User: The HypC site facing this antibody Fv poses a chemical puzzle: arginines and acids crowd together around a small patch with little grease. A binder must answer both charges without burying either unpaired. Here are the sequences.
Target, the hydrogenase assembly protein HypC from Sutterellaceae: MCIGMPARVVSVNAASAIVEALGMKKTVTTRLLGELQPGDFVTVHADIAYGRISREEYDTAKVLWKKLAKCS
Starting Fv, VH then VL: VH: EVKLDETGGGLVQPGRPMKLSCVASGFDLSSYDINWVRQSPEKGLEWVAQIENESFEAETYYSDSVKGRFTISRDDSKSSVYLQMNNLRVEDMGIYYCTGERGGLHYWGQGTSVTVSS VL: DVVMTQTPLSLPVSLGDQASISCRSSQSLLSYLGNSYLRWYLQKPGQSPKVLIYKASNRASGVPDRFSGSGSGTDFTLKISRVEAEDLGVYFCSQYFFDPLTFGGGTKLEIK

Computed backbone of the complex, before any changes:
Amino acid sequence: MCIGMPARVVSVNAASAIVEALGMKKTVTTRLLGELQPGDFVTVHADIAYGRISREEYDTAKVLWKKLAKCS
Amino acid sequence: EVKLDETGGGLVQPGRPMKLSCVASGFDLSSYDINWVRQSPEKGLEWVAQIENESFEAETYYSDSVKGRFTISRDDSKSSVYLQMNNLRVEDMGIYYCTGERGGLHYWGQGTSVTVSS
Amino acid sequence: DVVMTQTPLSLPVSLGDQASISCRSSQSLLSYLGNSYLRWYLQKPGQSPKVLIYKASNRASGVPDRFSGSGSGTDFTLKISRVEAEDLGVYFCSQYFFDPLTFGGGTKLEIK
């Protein structure tokens, strides 16, 4: 299972959403998921929201992603 | 010891206001989301309101049954969360708990009783 | 809102019996990362609910190993292998994956 970039939904528009991931906003397709709402947490790769995650998982994933950035 | 202590409950007439307080001790409240959950014989356990921690801008959320009447707020310098309840209805009667959430950590207070009687 | 359905409503037991309580959610509580966001609580008379199990199967600190949670997605079970007097009370399940938090109706564990 691939862990994508953790993101929080800012706004939803049809089959897309604006999310905030690691301080950056981006537009992603939500075709793979059911309805999302502002405030929901998702994992993102290549402008696609792949799955819904919990707030706990979002917080944990943010820490891991920051560590990887520091190592690179 | 980690504790959440609710106060402010009691008897109130329909249409009147009441303010509940939740005081935290033994941990840093500022990093916790706080919910109010109430319990009644008719509806069981029912979520009422949430205030997010300070890193999420202390955003607030309300159940449809209380929206526009209740206001949740926090004062992290006093380790406290408040629930201002306006225009109380008989349906609001119950035991009110504050609960704390931070990742996998989850705490409940002892509850404060709210009786709404005409 | 996610509806949580508990059965049975009442569960009479003798001390030392095994007890089993069921909880079903109207939507899957399984995250993309493989965790099911279900909690079990015990509420003893005159007390607030206390967490027994989190993420469907993990015992909270201080909870005896005679309590076990199982299940994933929509169907969950709490088992008590040998009921003791301190275990009596009302058991609730709750989901914490979707907003708002929602709770089961409770199962009263009581002496026959």
How does the starting design handle that?

Reply: Everything here about structure and binding is computed, not measured in a laboratory. In the model, VH Asp33 and Glu52 form salt bridges to HypC's Arg55, and Glu52 also reaches HypC's Arg8. VL lies along the strand and loop at HypC's Tyr50 to Ser54 and meets the acidic helix at Glu56 and Glu57.

User: Take VH Phe56 in CDR-H2, which lies against HypC's Arg8, Phe41, Arg55 and Tyr58. If the starting design acquires Phe56 to Tyr, which direction would binding move?

Reply: Upward, by prediction, so Tyr56 joins the running best. The ring still rests on Arg8, Phe41 and Tyr58, and now also hydrogen-bonds to HypC's Asp59. The likely reason is that tyrosine keeps the aromatic surface while adding a polar group that can pair with an acid.

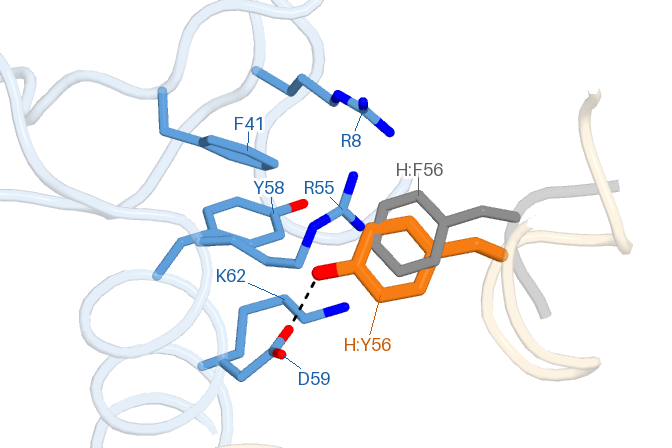
VH Phe56 to Tyr, with the old side chain in gray, the new one in orange and HypC residues including Arg8, Tyr58 and Asp59 in blue. Dashes in these pictures mark polar contacts in a single prediction; a bond that most other predictions lack is treated as absent in the text.

User: Next, three mutations together: VH Glu52 to Arg, VL Ser31 to Tyr and VL Phe97 to Glu. Glu52 holds HypC's Arg8 and Arg55, Ser31 in CDR-L1 hydrogen-bonds to Glu57, and Phe97 in CDR-L3 covers Arg52, Ile53 and Ser54. Does this variant lose or gain affinity relative to the running best?

Reply: It loses affinity, and the predicted drop is large. The running best stays. The model finds no trustworthy placement, so there are no new contacts to read. Putting a positive Arg52 where an acid faced two arginines probably hurts, but the three changes can't be separated.

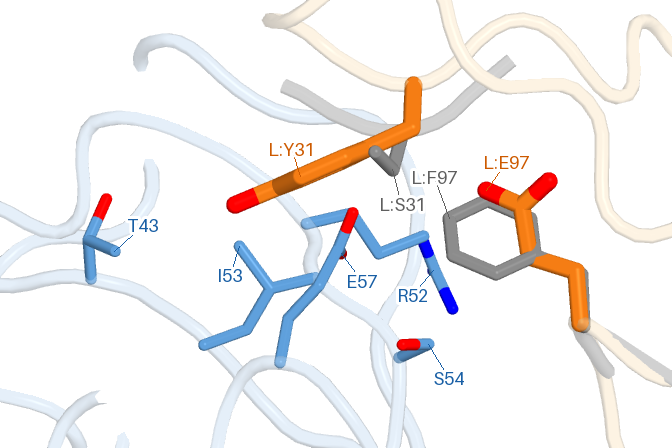
VL Phe97 to Glu and Ser31 to Tyr, laid onto the earlier pose near HypC's Arg52, Ile53, Ser54 and Glu57.

User: Staying in VL, consider Tyr37 to Gln, Lys55 to Arg and Phe97 to Leu. Tyr37 in CDR-L1 hydrogen-bonds to and lies against HypC's Ser54 and Glu57, Lys55 in CDR-L2 pairs with Glu56, and Phe97 covers the Arg52 to Ser54 stretch. Does the set affect how the binder binds?

Reply: It seems to: predicted binding weakens greatly, and the running best is unchanged. Again the modelled pose is too uncertain to show what replaces the old contacts. Losing two aromatic rings is a plausible cause; Lys55 to Arg at least preserves the positive charge. No single mutation can be blamed.

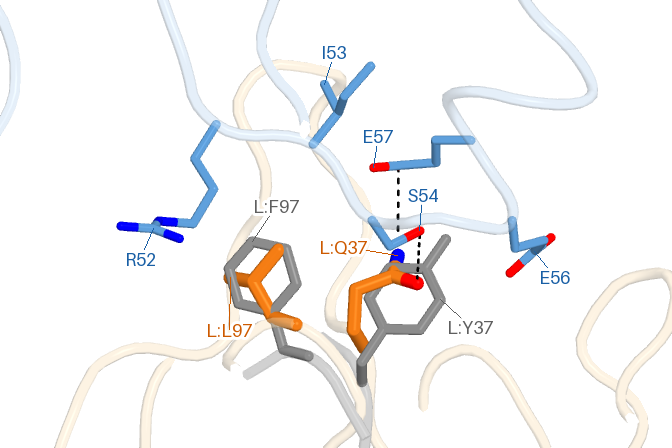
VL Tyr37 to Gln and Phe97 to Leu, drawn with HypC's Arg52, Ile53, Ser54, Glu56 and Glu57.

User: Now VH Glu52 to Asp, VL Tyr32 to Lys and VL Phe97 to Pro. Glu52 and Phe97 have the roles you described. Tyr32, in CDR-L1, lies on HypC's Tyr50 and Gly51 and shares a backbone-to-backbone hydrogen bond with Arg52. Would the trio tighten or loosen the grip?

Reply: Loosen it, and by a wide margin in the predictions. The running best holds. No reliable pose emerges, so the new contacts are unknown. Asp52 keeps its negative charge, which makes the loss of aromatic surface at VL 32 and 97 a reasonable suspect, though not a proven one.

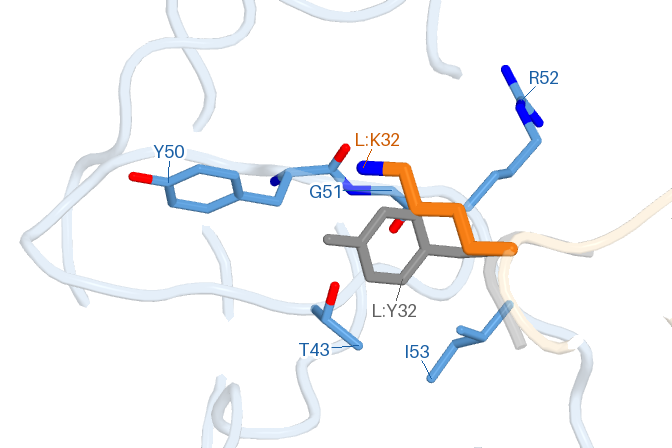
VL Tyr32 to Lys, laid onto the earlier pose beside HypC's Tyr50, Gly51 and Arg52.

User: Another trio: VH Gly104 to Pro, VL Leu33 to Phe and VL Asp99 to Ser. Gly104 in CDR-H3 and Asp99 in CDR-L3 have no steady contact with HypC, while Leu33 in CDR-L1 lies against Ile53 and Glu57. Verdict?

Reply: Beneficial, by prediction, and all three mutations are carried forward. Phe33 covers the same Ile53 and Glu57, Pro104 comes lightly near Glu56, and Ser99 sits at the edge of Gln37. Elsewhere, VH Tyr61 gains a hydrogen bond to HypC's Arg8. A larger ring at VL 33 may help, but the gain belongs to the set.

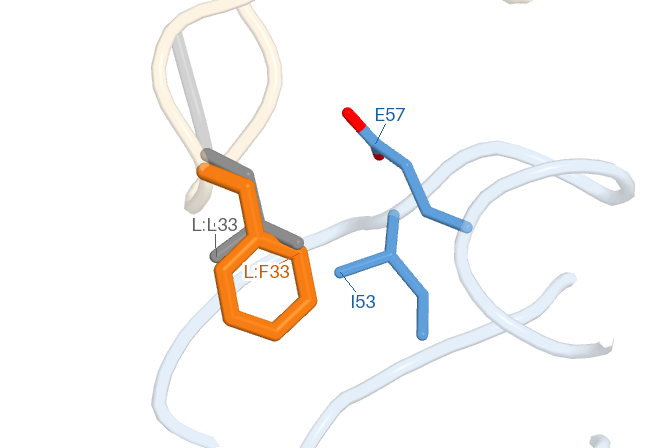
VL Leu33 to Phe, shown with HypC's Ile53 and Glu57.

User: VH Asp33, in CDR-H1, makes a salt bridge to HypC's Arg55. In a hypothetical where the running best acquires Asp33 to Tyr, which direction would binding move?

Reply: Downward, most likely, so Asp33 stays. Tyr33 still lies against Arg55, but the salt bridge is gone, and VH Glu52 also loses its bridge to Arg8. New contacts from VH Tyr61 to Gly39 and VL Ser99 to Asp40 don't make up for this in the prediction. Since this mutation stands alone, the inference is fairly direct: an arginine here prefers an acid to a neutral ring.

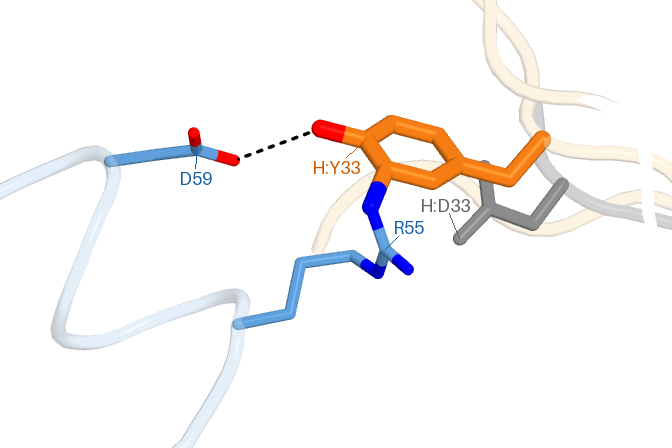
VH Asp33 to Tyr, shown with HypC's Arg55 and Asp59.

User: What about VH Gly103 to Arg, VL Phe33 to Leu and VL Asn35 to Gln? Gly103 in CDR-H3 only grazes HypC's Glu56, Phe33 covers Ile53 and Glu57, and Asn35 in CDR-L1 hydrogen-bonds to Glu57. Does that lose or gain affinity?

Reply: It loses affinity in the predictions, and the running best remains. Arg103 does find Glu56 and a salt bridge to Asp59, and Leu33 keeps its neighbours. Gln35, however, merely brushes Glu57. That lost hydrogen bond may outweigh the new charge pair, though the mutations arrive together.

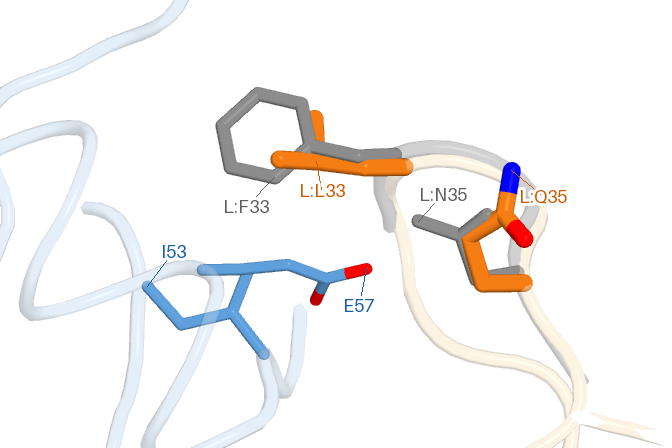
VL Phe33 to Leu and Asn35 to Gln, shown with HypC's Ile53 and Glu57.

User: Consider VH Glu52 to Ile, VL Tyr32 to Trp and VL Ser99 to Tyr. Glu52 bridges Arg8 and Arg55, Tyr32 touches Thr43, Tyr50 and Gly51 besides its backbone bond to Arg52, and Ser99 sits lightly near Gln37. Does this affect binding?

Reply: It seems to: predicted binding weakens, and the set is dropped. Ile52 only rests on Arg55, Trp32 keeps Tyr50, Gly51 and the backbone bond but loses Thr43, and Tyr99 adds little. VH Glu59 picks up a salt bridge to Arg8, yet that doesn't rescue the design. Replacing an acid between two arginines with a greasy side chain is the likeliest problem.

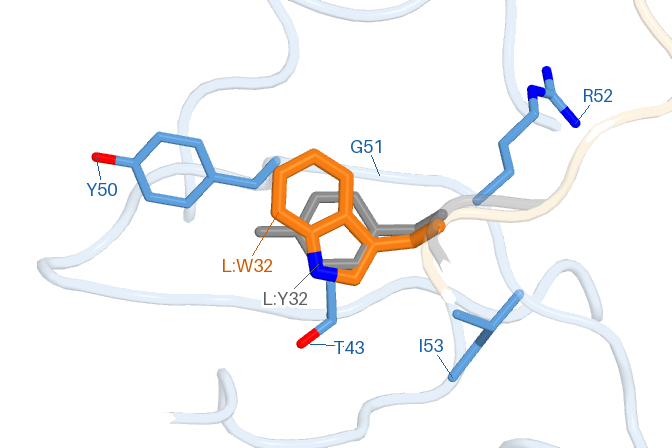
VL Tyr32 to Trp, shown with HypC's Thr43, Tyr50, Gly51 and Arg52.

User: VL Phe98, in CDR-L3, lies against HypC's Arg52. Would Phe98 to Ser on its own tighten or loosen the grip?

Reply: Neither, likely; the prediction is about level, and Phe98 stays in the running best. Ser98 swaps the ring contact for a hydrogen bond to the same Arg52. One interaction may roughly offset the other.

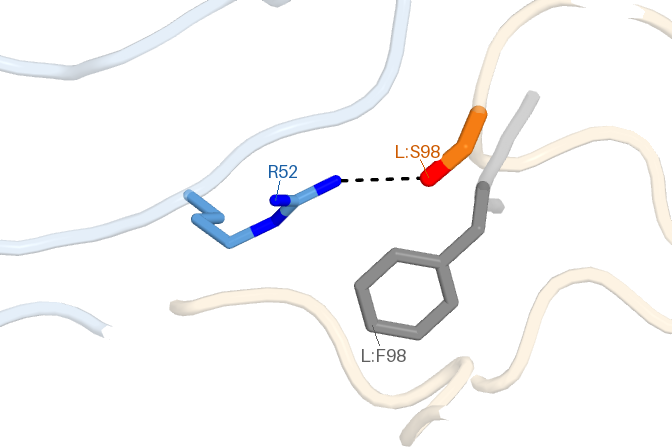
VL Phe98 to Ser, shown with HypC's Arg52.

User: Verdict on VH Gly103 to Asn with VL Phe33 to Asn and VL Tyr37 to Thr? Gly103 grazes Glu56, Phe33 covers Ile53 and Glu57, and Tyr37 both hydrogen-bonds to and lies against Ser54 and Glu57.

Reply: Detrimental, with a large predicted loss, so nothing changes in the running best. Asn103 rests on Glu56, but Asn33 no longer covers Ile53, and Thr37 keeps only a faint touch on Ser54. Two rings give way to small polar side chains, which probably strips contact from the loop and helix; their shares can't be divided.

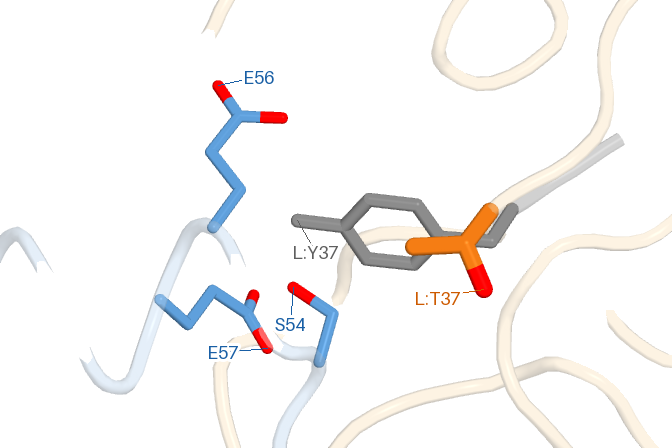
VL Tyr37 to Thr, shown with HypC's Ser54, Glu56 and Glu57.

User: VL Phe97 to Leu came up earlier in company. If the running best acquires it alone, losing the ring over Arg52, Ile53 and Ser54, which way does binding move?

Reply: Downward, most likely, and Phe97 is kept. Leu97 still touches all three residues, while VH Tyr61 gains Gly39 and VL Ser99 gains hydrogen bonds to Asp40. The contact list therefore doesn't explain the loss; the smaller, non-aromatic side chain may simply cover the site less well.

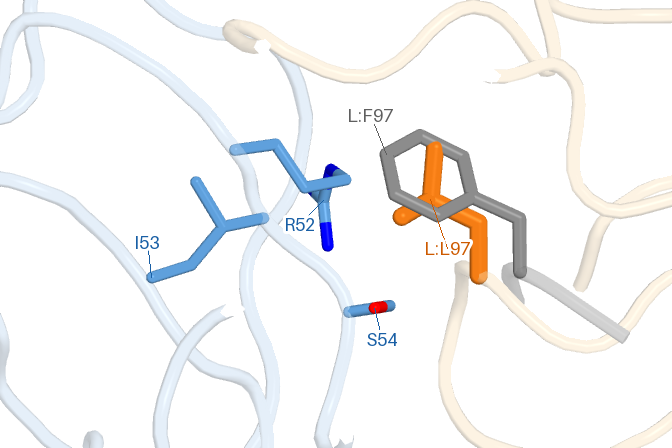
VL Phe97 to Leu, shown with HypC's Arg52, Ile53 and Ser54.

User: Then VH Glu52 to Gln, VL Tyr32 to Asn and VL Phe97 to Trp. The old residues bridge Arg8 and Arg55, cover Thr43 to Gly51, and cover Arg52 to Ser54, respectively. Is affinity lost or gained?

Reply: Lost, and heavily, in the predictions; the running best stands. Gln52 only skims Arg55. Asn32 hydrogen-bonds to Thr43 and keeps Gly51 and the backbone bond to Arg52, but leaves Tyr50. Trp97 holds all of Phe97's contacts. VH Tyr61 also loses its bond to Arg8. Neutralising Glu52 is a likely contributor, since glutamine is similar in size but carries no charge.

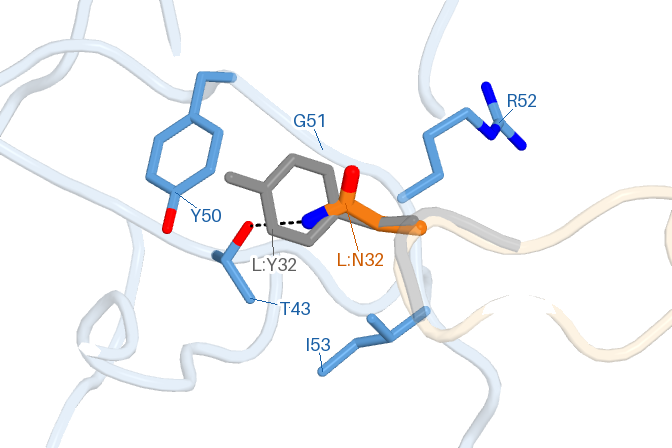
VL Tyr32 to Asn, shown with HypC's Thr43, Tyr50, Gly51 and Arg52.

User: That leaves a shorter acid to consider. Does VH Glu52 to Asp, alone, affect how the binder binds, given Glu52's bridges to Arg8 and Arg55?

Reply: It doesn't appear to: the predicted result is about the same, and Glu52 stays. Asp52 keeps the Arg55 salt bridge but not the one to Arg8, while VH Tyr56 now lies against Arg8. Retaining the negative charge probably matters more than the side chain's length.

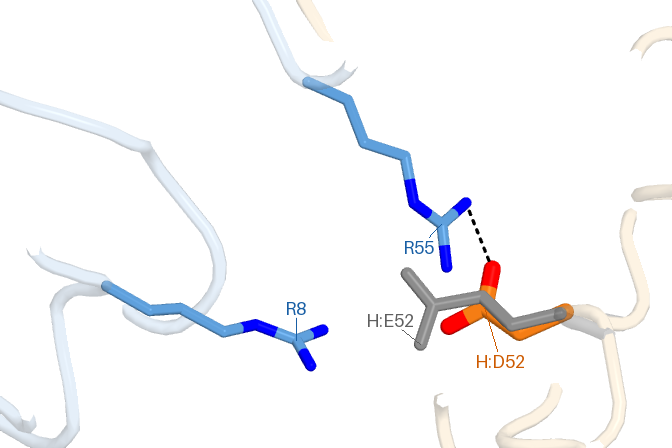
VH Glu52 to Asp, shown with HypC's Arg8 and Arg55.

User: Would VH Gly103 to Tyr, VL Tyr32 to Pro and VL Tyr37 to Ile tighten or loosen the grip? Gly103 hardly meets Glu56, Tyr32 covers Thr43, Tyr50 and Gly51, and Tyr37 engages Ser54 and Glu57.

Reply: Loosen it, with a large predicted loss, and the running best is untouched. The model can't place this variant convincingly, so its contacts are unknown. Removing both CDR-L1 tyrosines, with their rings and polar groups, is a plausible reason, but Tyr103 could contribute too.

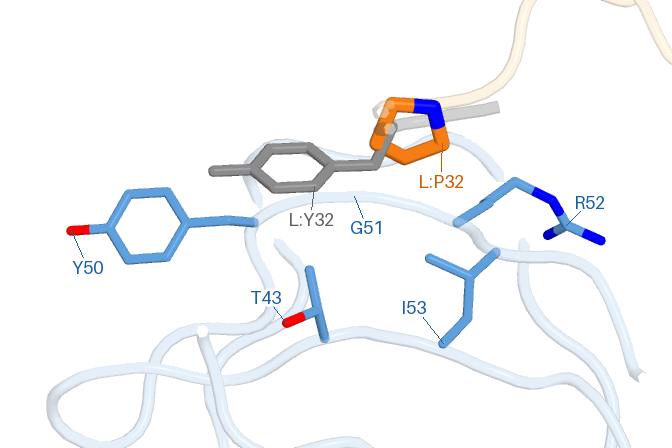
VL Tyr32 to Pro, laid onto the earlier pose beside HypC's Thr43, Tyr50, Gly51 and Arg52.

User: Verdict on VH Arg102 to Lys, in CDR-H3, where the arginine has no steady contact with HypC?

Reply: Neutral, by prediction, so Arg102 stays. Lys102 makes no steady contact either. The swap keeps the positive charge at a place the interface doesn't seem to use.

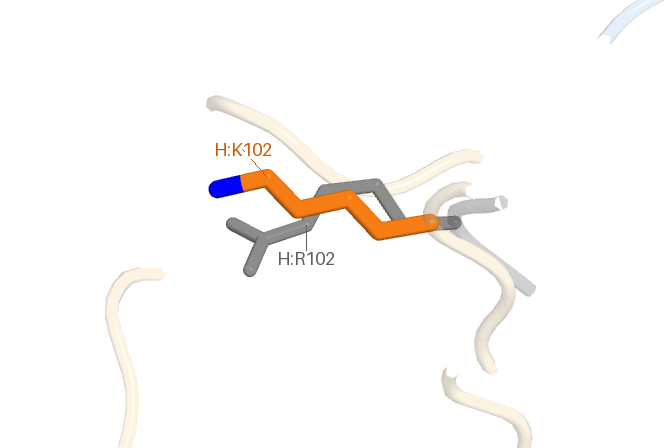
VH Arg102 to Lys, with no HypC residue close enough to be drawn.

User: So which design comes out on top, and what does this target want from a binder?

Reply: The overall best carries VH Phe56 to Tyr and Gly104 to Pro, plus VL Leu33 to Phe and Asp99 to Ser. It is predicted to bind better than the start, through an interface modelled with moderate confidence.
Final Fv, VH then VL: VH: EVKLDETGGGLVQPGRPMKLSCVASGFDLSSYDINWVRQSPEKGLEWVAQIENESYEAETYYSDSVKGRFTISRDDSKSSVYLQMNNLRVEDMGIYYCTGERGPLHYWGQGTSVTVSS VL: DVVMTQTPLSLPVSLGDQASISCRSSQSLLSYFGNSYLRWYLQKPGQSPKVLIYKASNRASGVPDRFSGSGSGTDFTLKISRVEAEDLGVYFCSQYFFSPLTFGGGTKLEIK

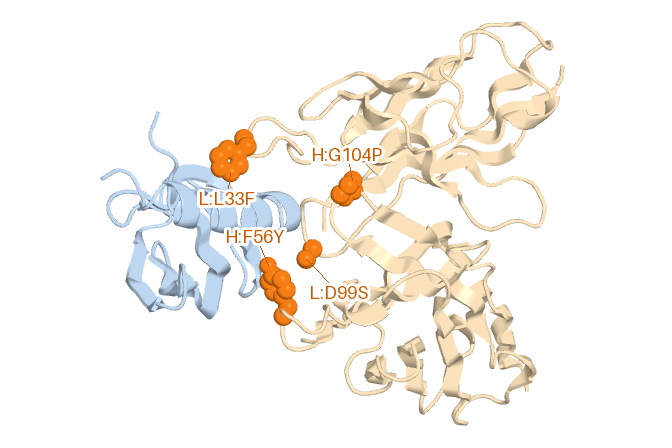
The whole final complex, with HypC in pale blue, the Fv in pale orange and the side chains that differ from the start as orange spheres.

The predictions favor acids facing HypC's arginines: Asp at VH 33, and Glu or Asp at VH 52, where positive or neutral replacements appear only in losing sets. They favor Tyr at VH 56, which combines a ring with a bond to Asp59. On VL, Phe97 is worth keeping, since leucine alone costs binding. Aromatic residues also look wise at VL 32, 33 and 37, as do Asn35 and Lys55 opposite the acidic helix, but those positions were only changed in groups, so that advice is tentative. VL 98 tolerates Phe or Ser, and VH 102 tolerates Arg or Lys. Above all, avoid placing positive charge against Arg8 and Arg55, or trading CDR-L1's tyrosines for small or greasy side chains.